Side-chain changes in a nanobody designed against FliT

The target is the flagellar protein FliT from Herbaspirillum, or possibly one domain of it. Its site is a largely helical surface that mixes nonpolar and charged side chains. All structures and outcomes described here are computed, and none comes from an experiment.

Target sequence: MNGDDVIAIYESISKLTDEMLAAARAADWELLATLESQCGKHIANLKNCEDNVSLTDAHRNRKVDIIKKILEDDRDIRNLTEPGLRKLSALIQSNQTEQKLLNTYGMGG

Starting nanobody: QLQLVESGGGLVQAGGSMRLSCAASRNISSYTMGWHRQAPGKQRELVAKIGLFSINYADSVKGRFTISRDNTKNTVYLQMNSLKVEDTAVYYCAASLTLFFFDYWGQGTQVTVSS

Structure prediction before any mutation:
Amino acid sequence: MNGDDVIAIYESISKLTDEMLAAARAADWELLATLESQCGKHIANLKNCEDNVSLTDAHRNRKVDIIKKILEDDRDIRNLTEPGLRKLSALIQSNQTEQKLLNTYGMGG
Amino acid sequence: QLQLVESGGGLVQAGGSMRLSCAASRNISSYTMGWHRQAPGKQRELVAKIGLFSINYADSVKGRFTISRDNTKNTVYLQMNSLKVEDTAVYYCAASLTLFFFDYWGQGTQVTVSS
């Protein structure tokens, strides 16, 4: 697995989160659950392999952009699906929470 | 701040069963919860995830492990059956403020499977 492969996986996840948002807007809860499961498998596979891959600065910047988009979709999905999730989504929107997640998943030092 | 405390680990013979528990310091019904494990010399891997809409398992544990939650006790469980030596690892409870990205972690509990 190389840096291009890592970015392609992140792009696939973002496509799935776009589809999840569309499913939530359409109230297609079965599709939403299927898409959540598919995303989870990609993320688990990515974490198994990603730490062994060095990214260029361009790849890291692209990765950050993709993760920000995934987090935006996450917020919108939660706001559409349940009132309790809206409270949690507001906590996620804080700069501190976003930076922590970007540092953990998006940005190497 | 969400705190997670694992319990239930220990030594078990291959073929045996064990249940791990993860106690959370607050209501977890709106969180994605998961179990990860890290064997010596290996990277941490997702074992099981109970999401908002679905449940996922690593292929290596499907049919043997079951994740569940008890929202009244703010507790997540991992039932592990038909244990193999390869399941030996430190098991970590994890929680997510997002659908996919875990950002709260317990201290881990050792599971050792002897042949």

Residues are numbered sequentially along each chain, not by an antibody scheme. At the start, the binder's CDR2 loop hydrogen-bonds to target E36 and S37, while CDR3 bonds to target D74 and R78 and covers nonpolar residues. Each candidate is made from, and compared with, the reference, meaning the best design so far. All changes are in the binder.

1. L52→I + L97→F comes out behind the starting design in the prediction. In CDR2, I52 keeps the backbone hydrogen bond to target E36 but loses leucine's packing against target R78 and L85. In CDR3, F97 preserves the backbone bond to R78. The lost packing may be responsible, although this pair cannot separate the two changes.

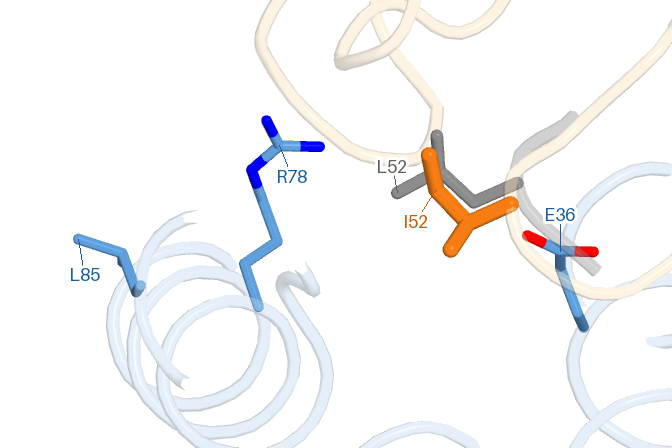
L52→I beside target E36, R78 and L85, with the old side chain gray, the new one orange and target residues blue. In every panel, a dashed line is a polar contact in that particular model; only those that persist from model to model count as bonds in the text.

2. L52→D also falls behind. Aspartate gives up leucine's contacts and lies near the like charge of target E82. The pose shifts, and although binder K49 gains a salt bridge to target E36, binder F53, S54 and N56 each lose a hydrogen bond. Charge repulsion plausibly helps unseat the loop.

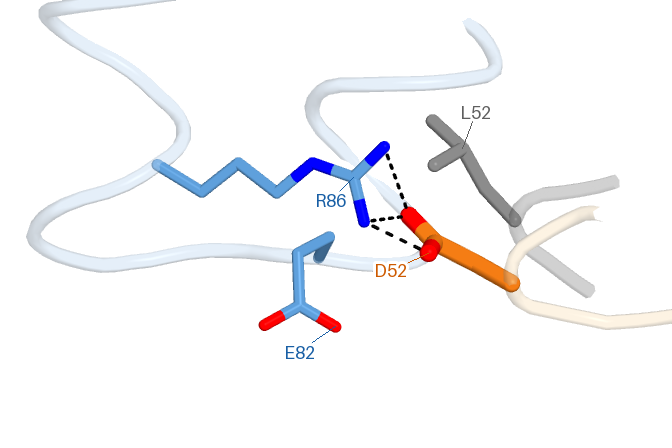
L52→D near target E82 and R86, with the old binder laid onto the new pose.

3. N56→L comes out ahead in the prediction and becomes the reference. This CDR2 position trades a hydrogen bond and packing with target S37 for packing against target G40 and K41. Glycine leaves the helix surface open and lysine offers a hydrocarbon stem, which probably suits leucine.

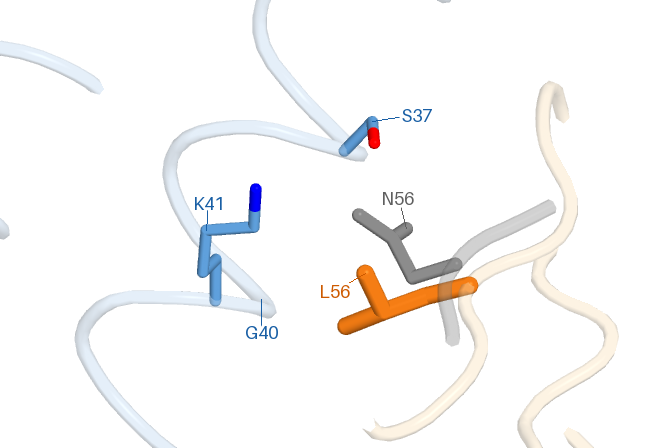
N56→L with target S37, G40 and K41.

4. With L52→N + L99→K, the candidate drops far behind. No reliable pose emerges, so the new contacts are unknown. The leucines normally rest against target R78 (position 52) and target D74 and I77 (position 99). Burying polar or charged groups there may be costly, but neither change is isolated.

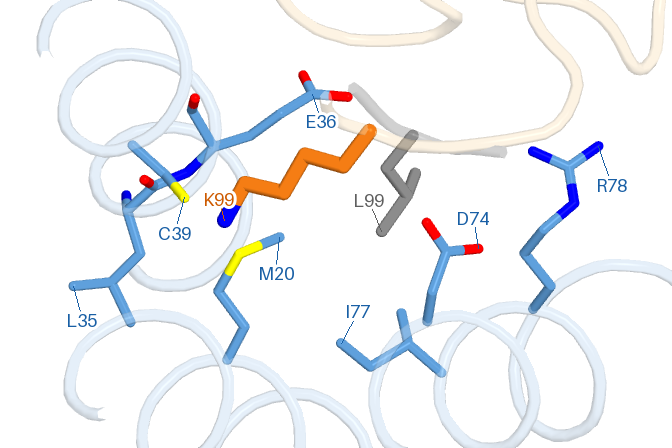
L99→K laid onto the earlier design's pose, among target M20, E36, D74, I77 and R78.

5. The prediction places L52→F + L56→D behind the reference. F52 retains leucine's contacts and adds target L85, whereas D56 leaves target G40 and K41 to bond with S37, as asparagine does. That return to the less favored arrangement is the likelier cause.

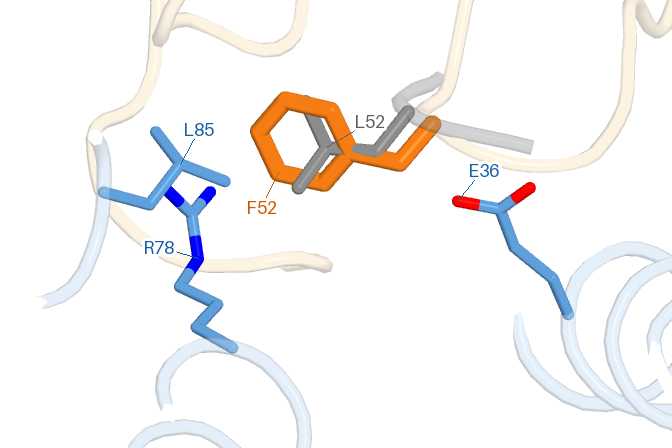
L52→F with target E36, R78 and L85, the old binder laid onto the new pose.

6. T98→G + L99→F, both in CDR3, comes out far behind. Position 98 only grazes the target either way. F99 reaches target M20 and E36, but binder S30 and L52 lose contacts with target R78, and binder S54 leaves target A33. The bulky ring, glycine's flexibility or both may disturb the neighboring loops.

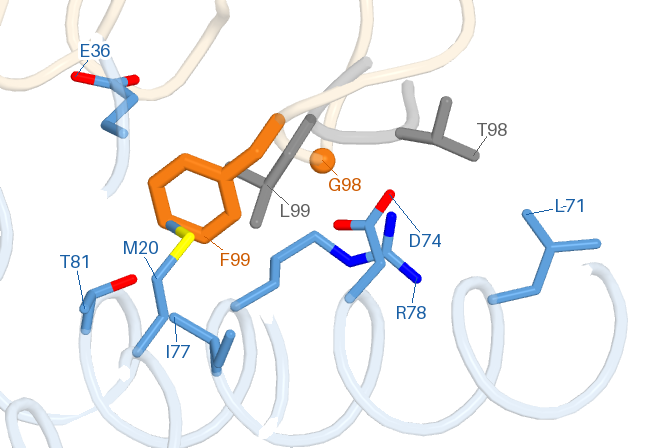
T98→G + L99→F among target M20, E36, L71, D74, I77 and R78.

7. L56→Y trails the reference. Tyrosine covers target G40 and K41 just as leucine does. Elsewhere, new contacts form with target A33, I43 and N48, while binder F100 loses target E36 and G40. This mixed exchange does not clearly explain the result.

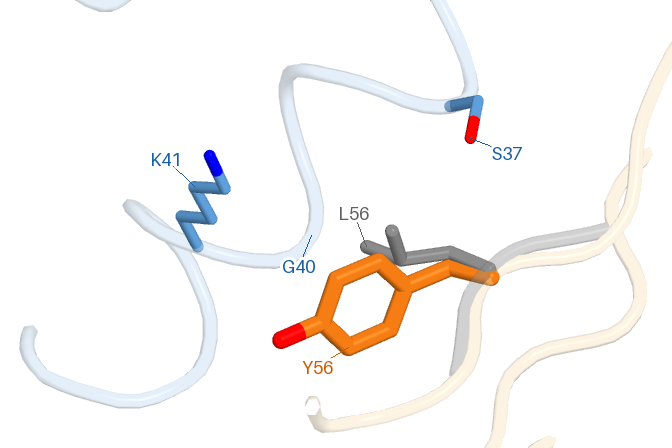
L56→Y with target S37, G40 and K41, the old binder laid onto the new pose.

8. F53→R lands far behind in the prediction. In CDR2, phenylalanine spans target L32, A33, E36, I77 and T81. Arginine keeps the backbone bond to E36 and reaches target W29, but no longer packs against E36, I77 or T81. A flexible, charged chain seems a poor substitute for a ring in this largely nonpolar patch.

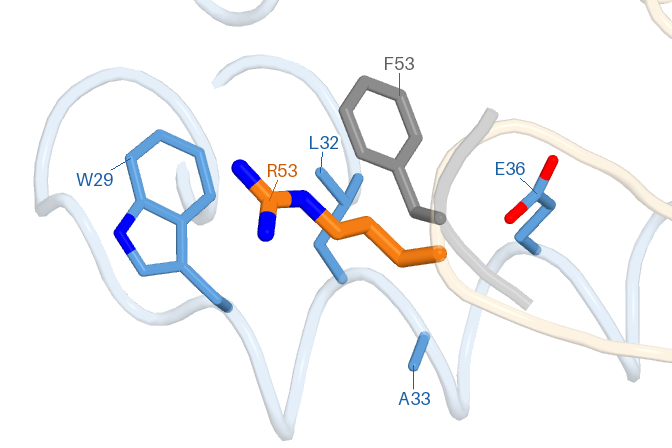
F53→R with target W29, L32, A33 and E36, the old binder laid onto the new pose.

9. L99→M + F102→I moves ahead, and both changes join N56→L in the reference. M99 keeps the backbone bond to target D74 and exchanges target I77 for T17 and M20. Binder F100 moves from target M20, E36 and C39 to Y10, L46 and I67. Position 102 makes no lasting target contact before or after. Repacking around the flexible methionine is a plausible explanation, though I102 may contribute indirectly.

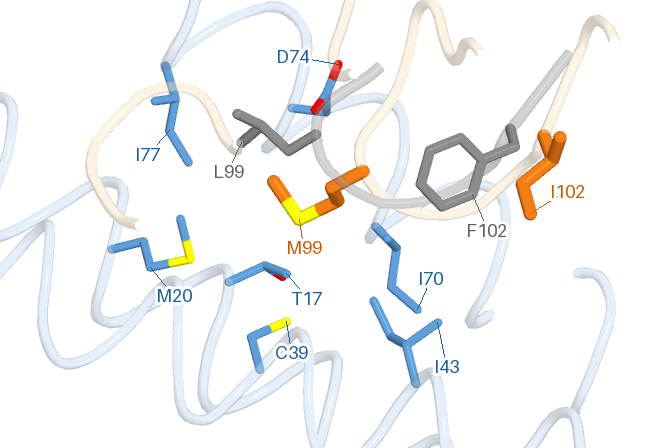
L99→M + F102→I with target T17, M20, I70, D74 and I77.

10. S54→Y puts the candidate far behind, with no dependable pose. In CDR2, serine sits against target A33 and bonds to target E36 through both backbone and hydroxyl. Tyrosine is probably too large to reproduce that close fit.

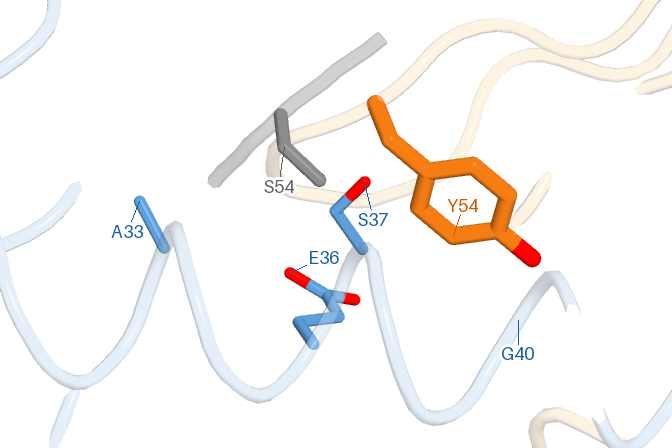
S54→Y near target A33, E36, S37 and G40.

11. L52→R + M99→Y comes out behind. R52 forms a salt bridge with target D74, but approaches the positive charge of target R78 and loses its backbone bond to target E36. Y99 gains a bond to E36 while leaving target T17, and binder F53 loses target I77. The new polar contacts apparently do not repay these costs, which could stem from either change.

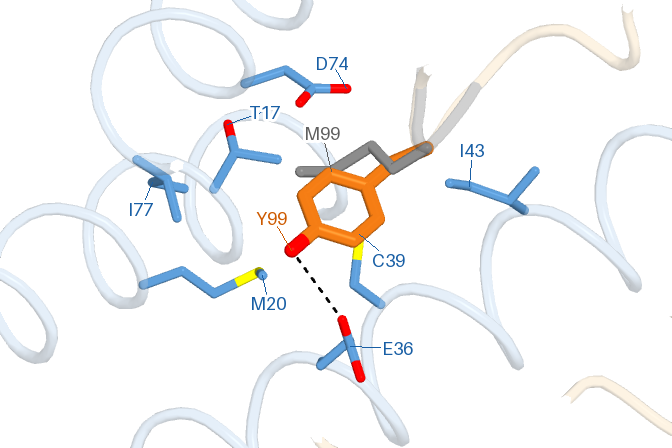
M99→Y among target T17, M20, E36, D74 and I77.

12. For S54→G, the predicted outcome is far behind the reference. The backbone bond to target E36 survives, but the side-chain bond and the packing against target A33 disappear, and the pose shifts. Taken with the tyrosine result, this suggests that position 54 needs both small size and a well-placed hydroxyl.

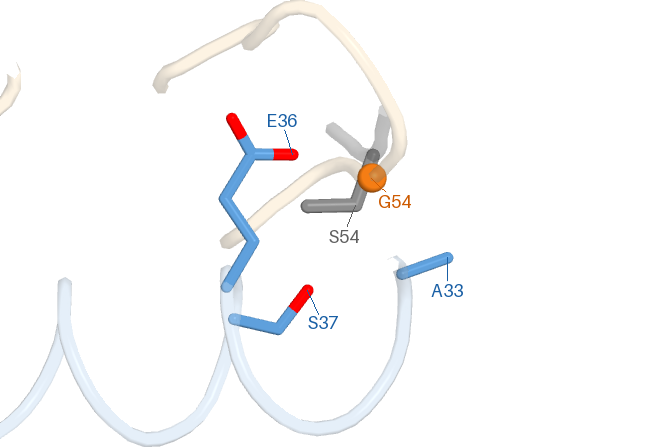
S54→G beside target A33, E36 and S37.

13. L52→I, now on its own, falls behind. Isoleucine again keeps the backbone bond to target E36 and loses the packing against target R78, while binder framework residue L46 parts from target A44. Since leucine and isoleucine are isomers, the position of the branch appears to matter.

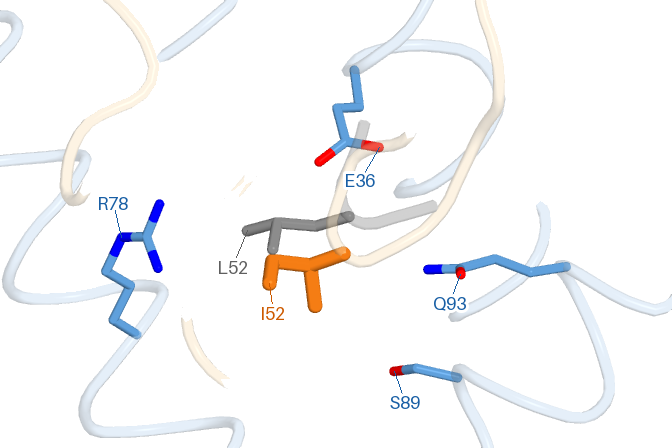
L52→I with target E36, R78, S89 and Q93.

14. L52→F alone comes out about level, so the reference keeps leucine. Phenylalanine preserves both the bond to target E36 and the packing against target R78, although binder M99 loses target T17. This tolerance points to D56 as the liability in candidate 5, albeit in a different background.

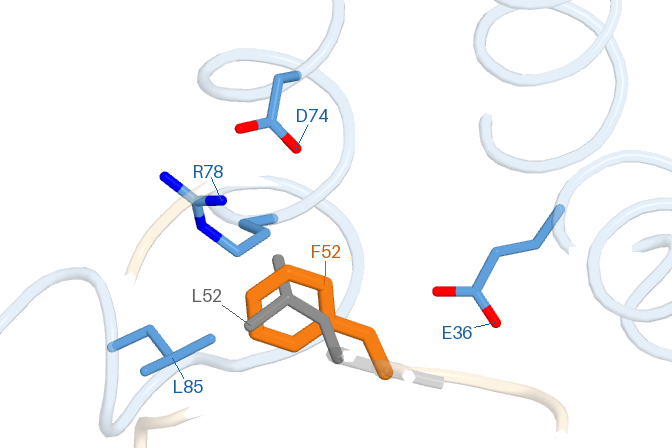
L52→F with target E36, D74, R78 and L85.

15. T98→N comes out ahead in the prediction and is carried forward. Both residues rest against target L71, so the local contacts do not explain the gain. Binder T32, in CDR1, acquires a hydrogen bond to target R78, which suggests an indirect effect on how the loops sit.

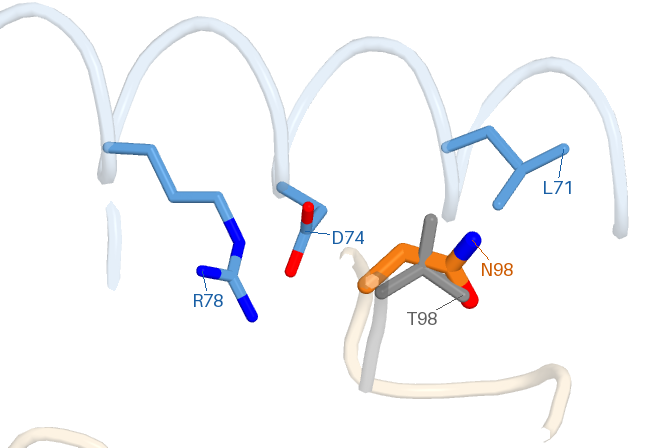
T98→N near target L71, D74 and R78.

16. T32→D is roughly even with the reference and is not retained. The hydrogen bond to target R78 becomes a salt bridge, but aspartate also lies near the negative target E36, and binder M99 loses target I70. Attraction and repulsion may cancel.

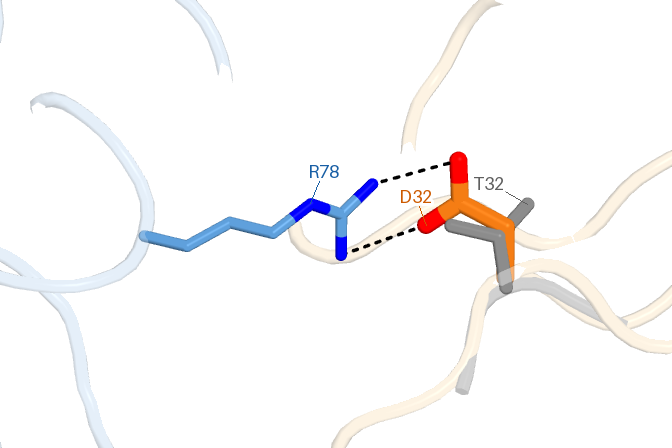
T32→D beside target R78.

The best design is candidate 15, which carries N56→L + T98→N + L99→M + F102→I. It comes out far ahead of the starting nanobody in the prediction, and its interface is modelled with confidence.

Final nanobody: QLQLVESGGGLVQAGGSMRLSCAASRNISSYTMGWHRQAPGKQRELVAKIGLFSILYADSVKGRFTISRDNTKNTVYLQMNSLKVEDTAVYYCAASLNMFFIDYWGQGTQVTVSS

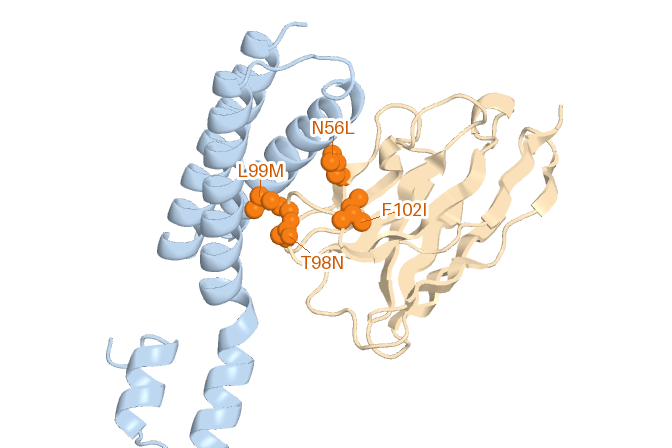
The whole final complex, with the target pale blue, the binder pale orange and side chains that differ from the start as orange spheres.

The predictions favor a binder that hydrogen-bonds to target E36, D74 and R78, largely through its backbone, and surrounds those bonds with nonpolar packing. In CDR2, they favor leucine or phenylalanine at 52 against target R78, phenylalanine at 53 spanning target L32 and I77, serine at 54 bonded to target E36, and leucine at 56 over target G40 and K41. In CDR3, they favor asparagine at 98 and methionine at 99, the latter introduced only together with I102. Binder F100 and F101, which are never varied, cover target Y10, I43, L46, I67 and L71.

The changes to avoid are aspartate or isoleucine at 52, arginine at 53, glycine or tyrosine at 54, and tyrosine at 56. Lysine and aromatic rings at 99 are also suspect, although they appear only in paired changes. No candidate that adds a charge comes out ahead in the prediction, even with a new salt bridge, perhaps because acidic and basic residues lie so close together on this face of FliT.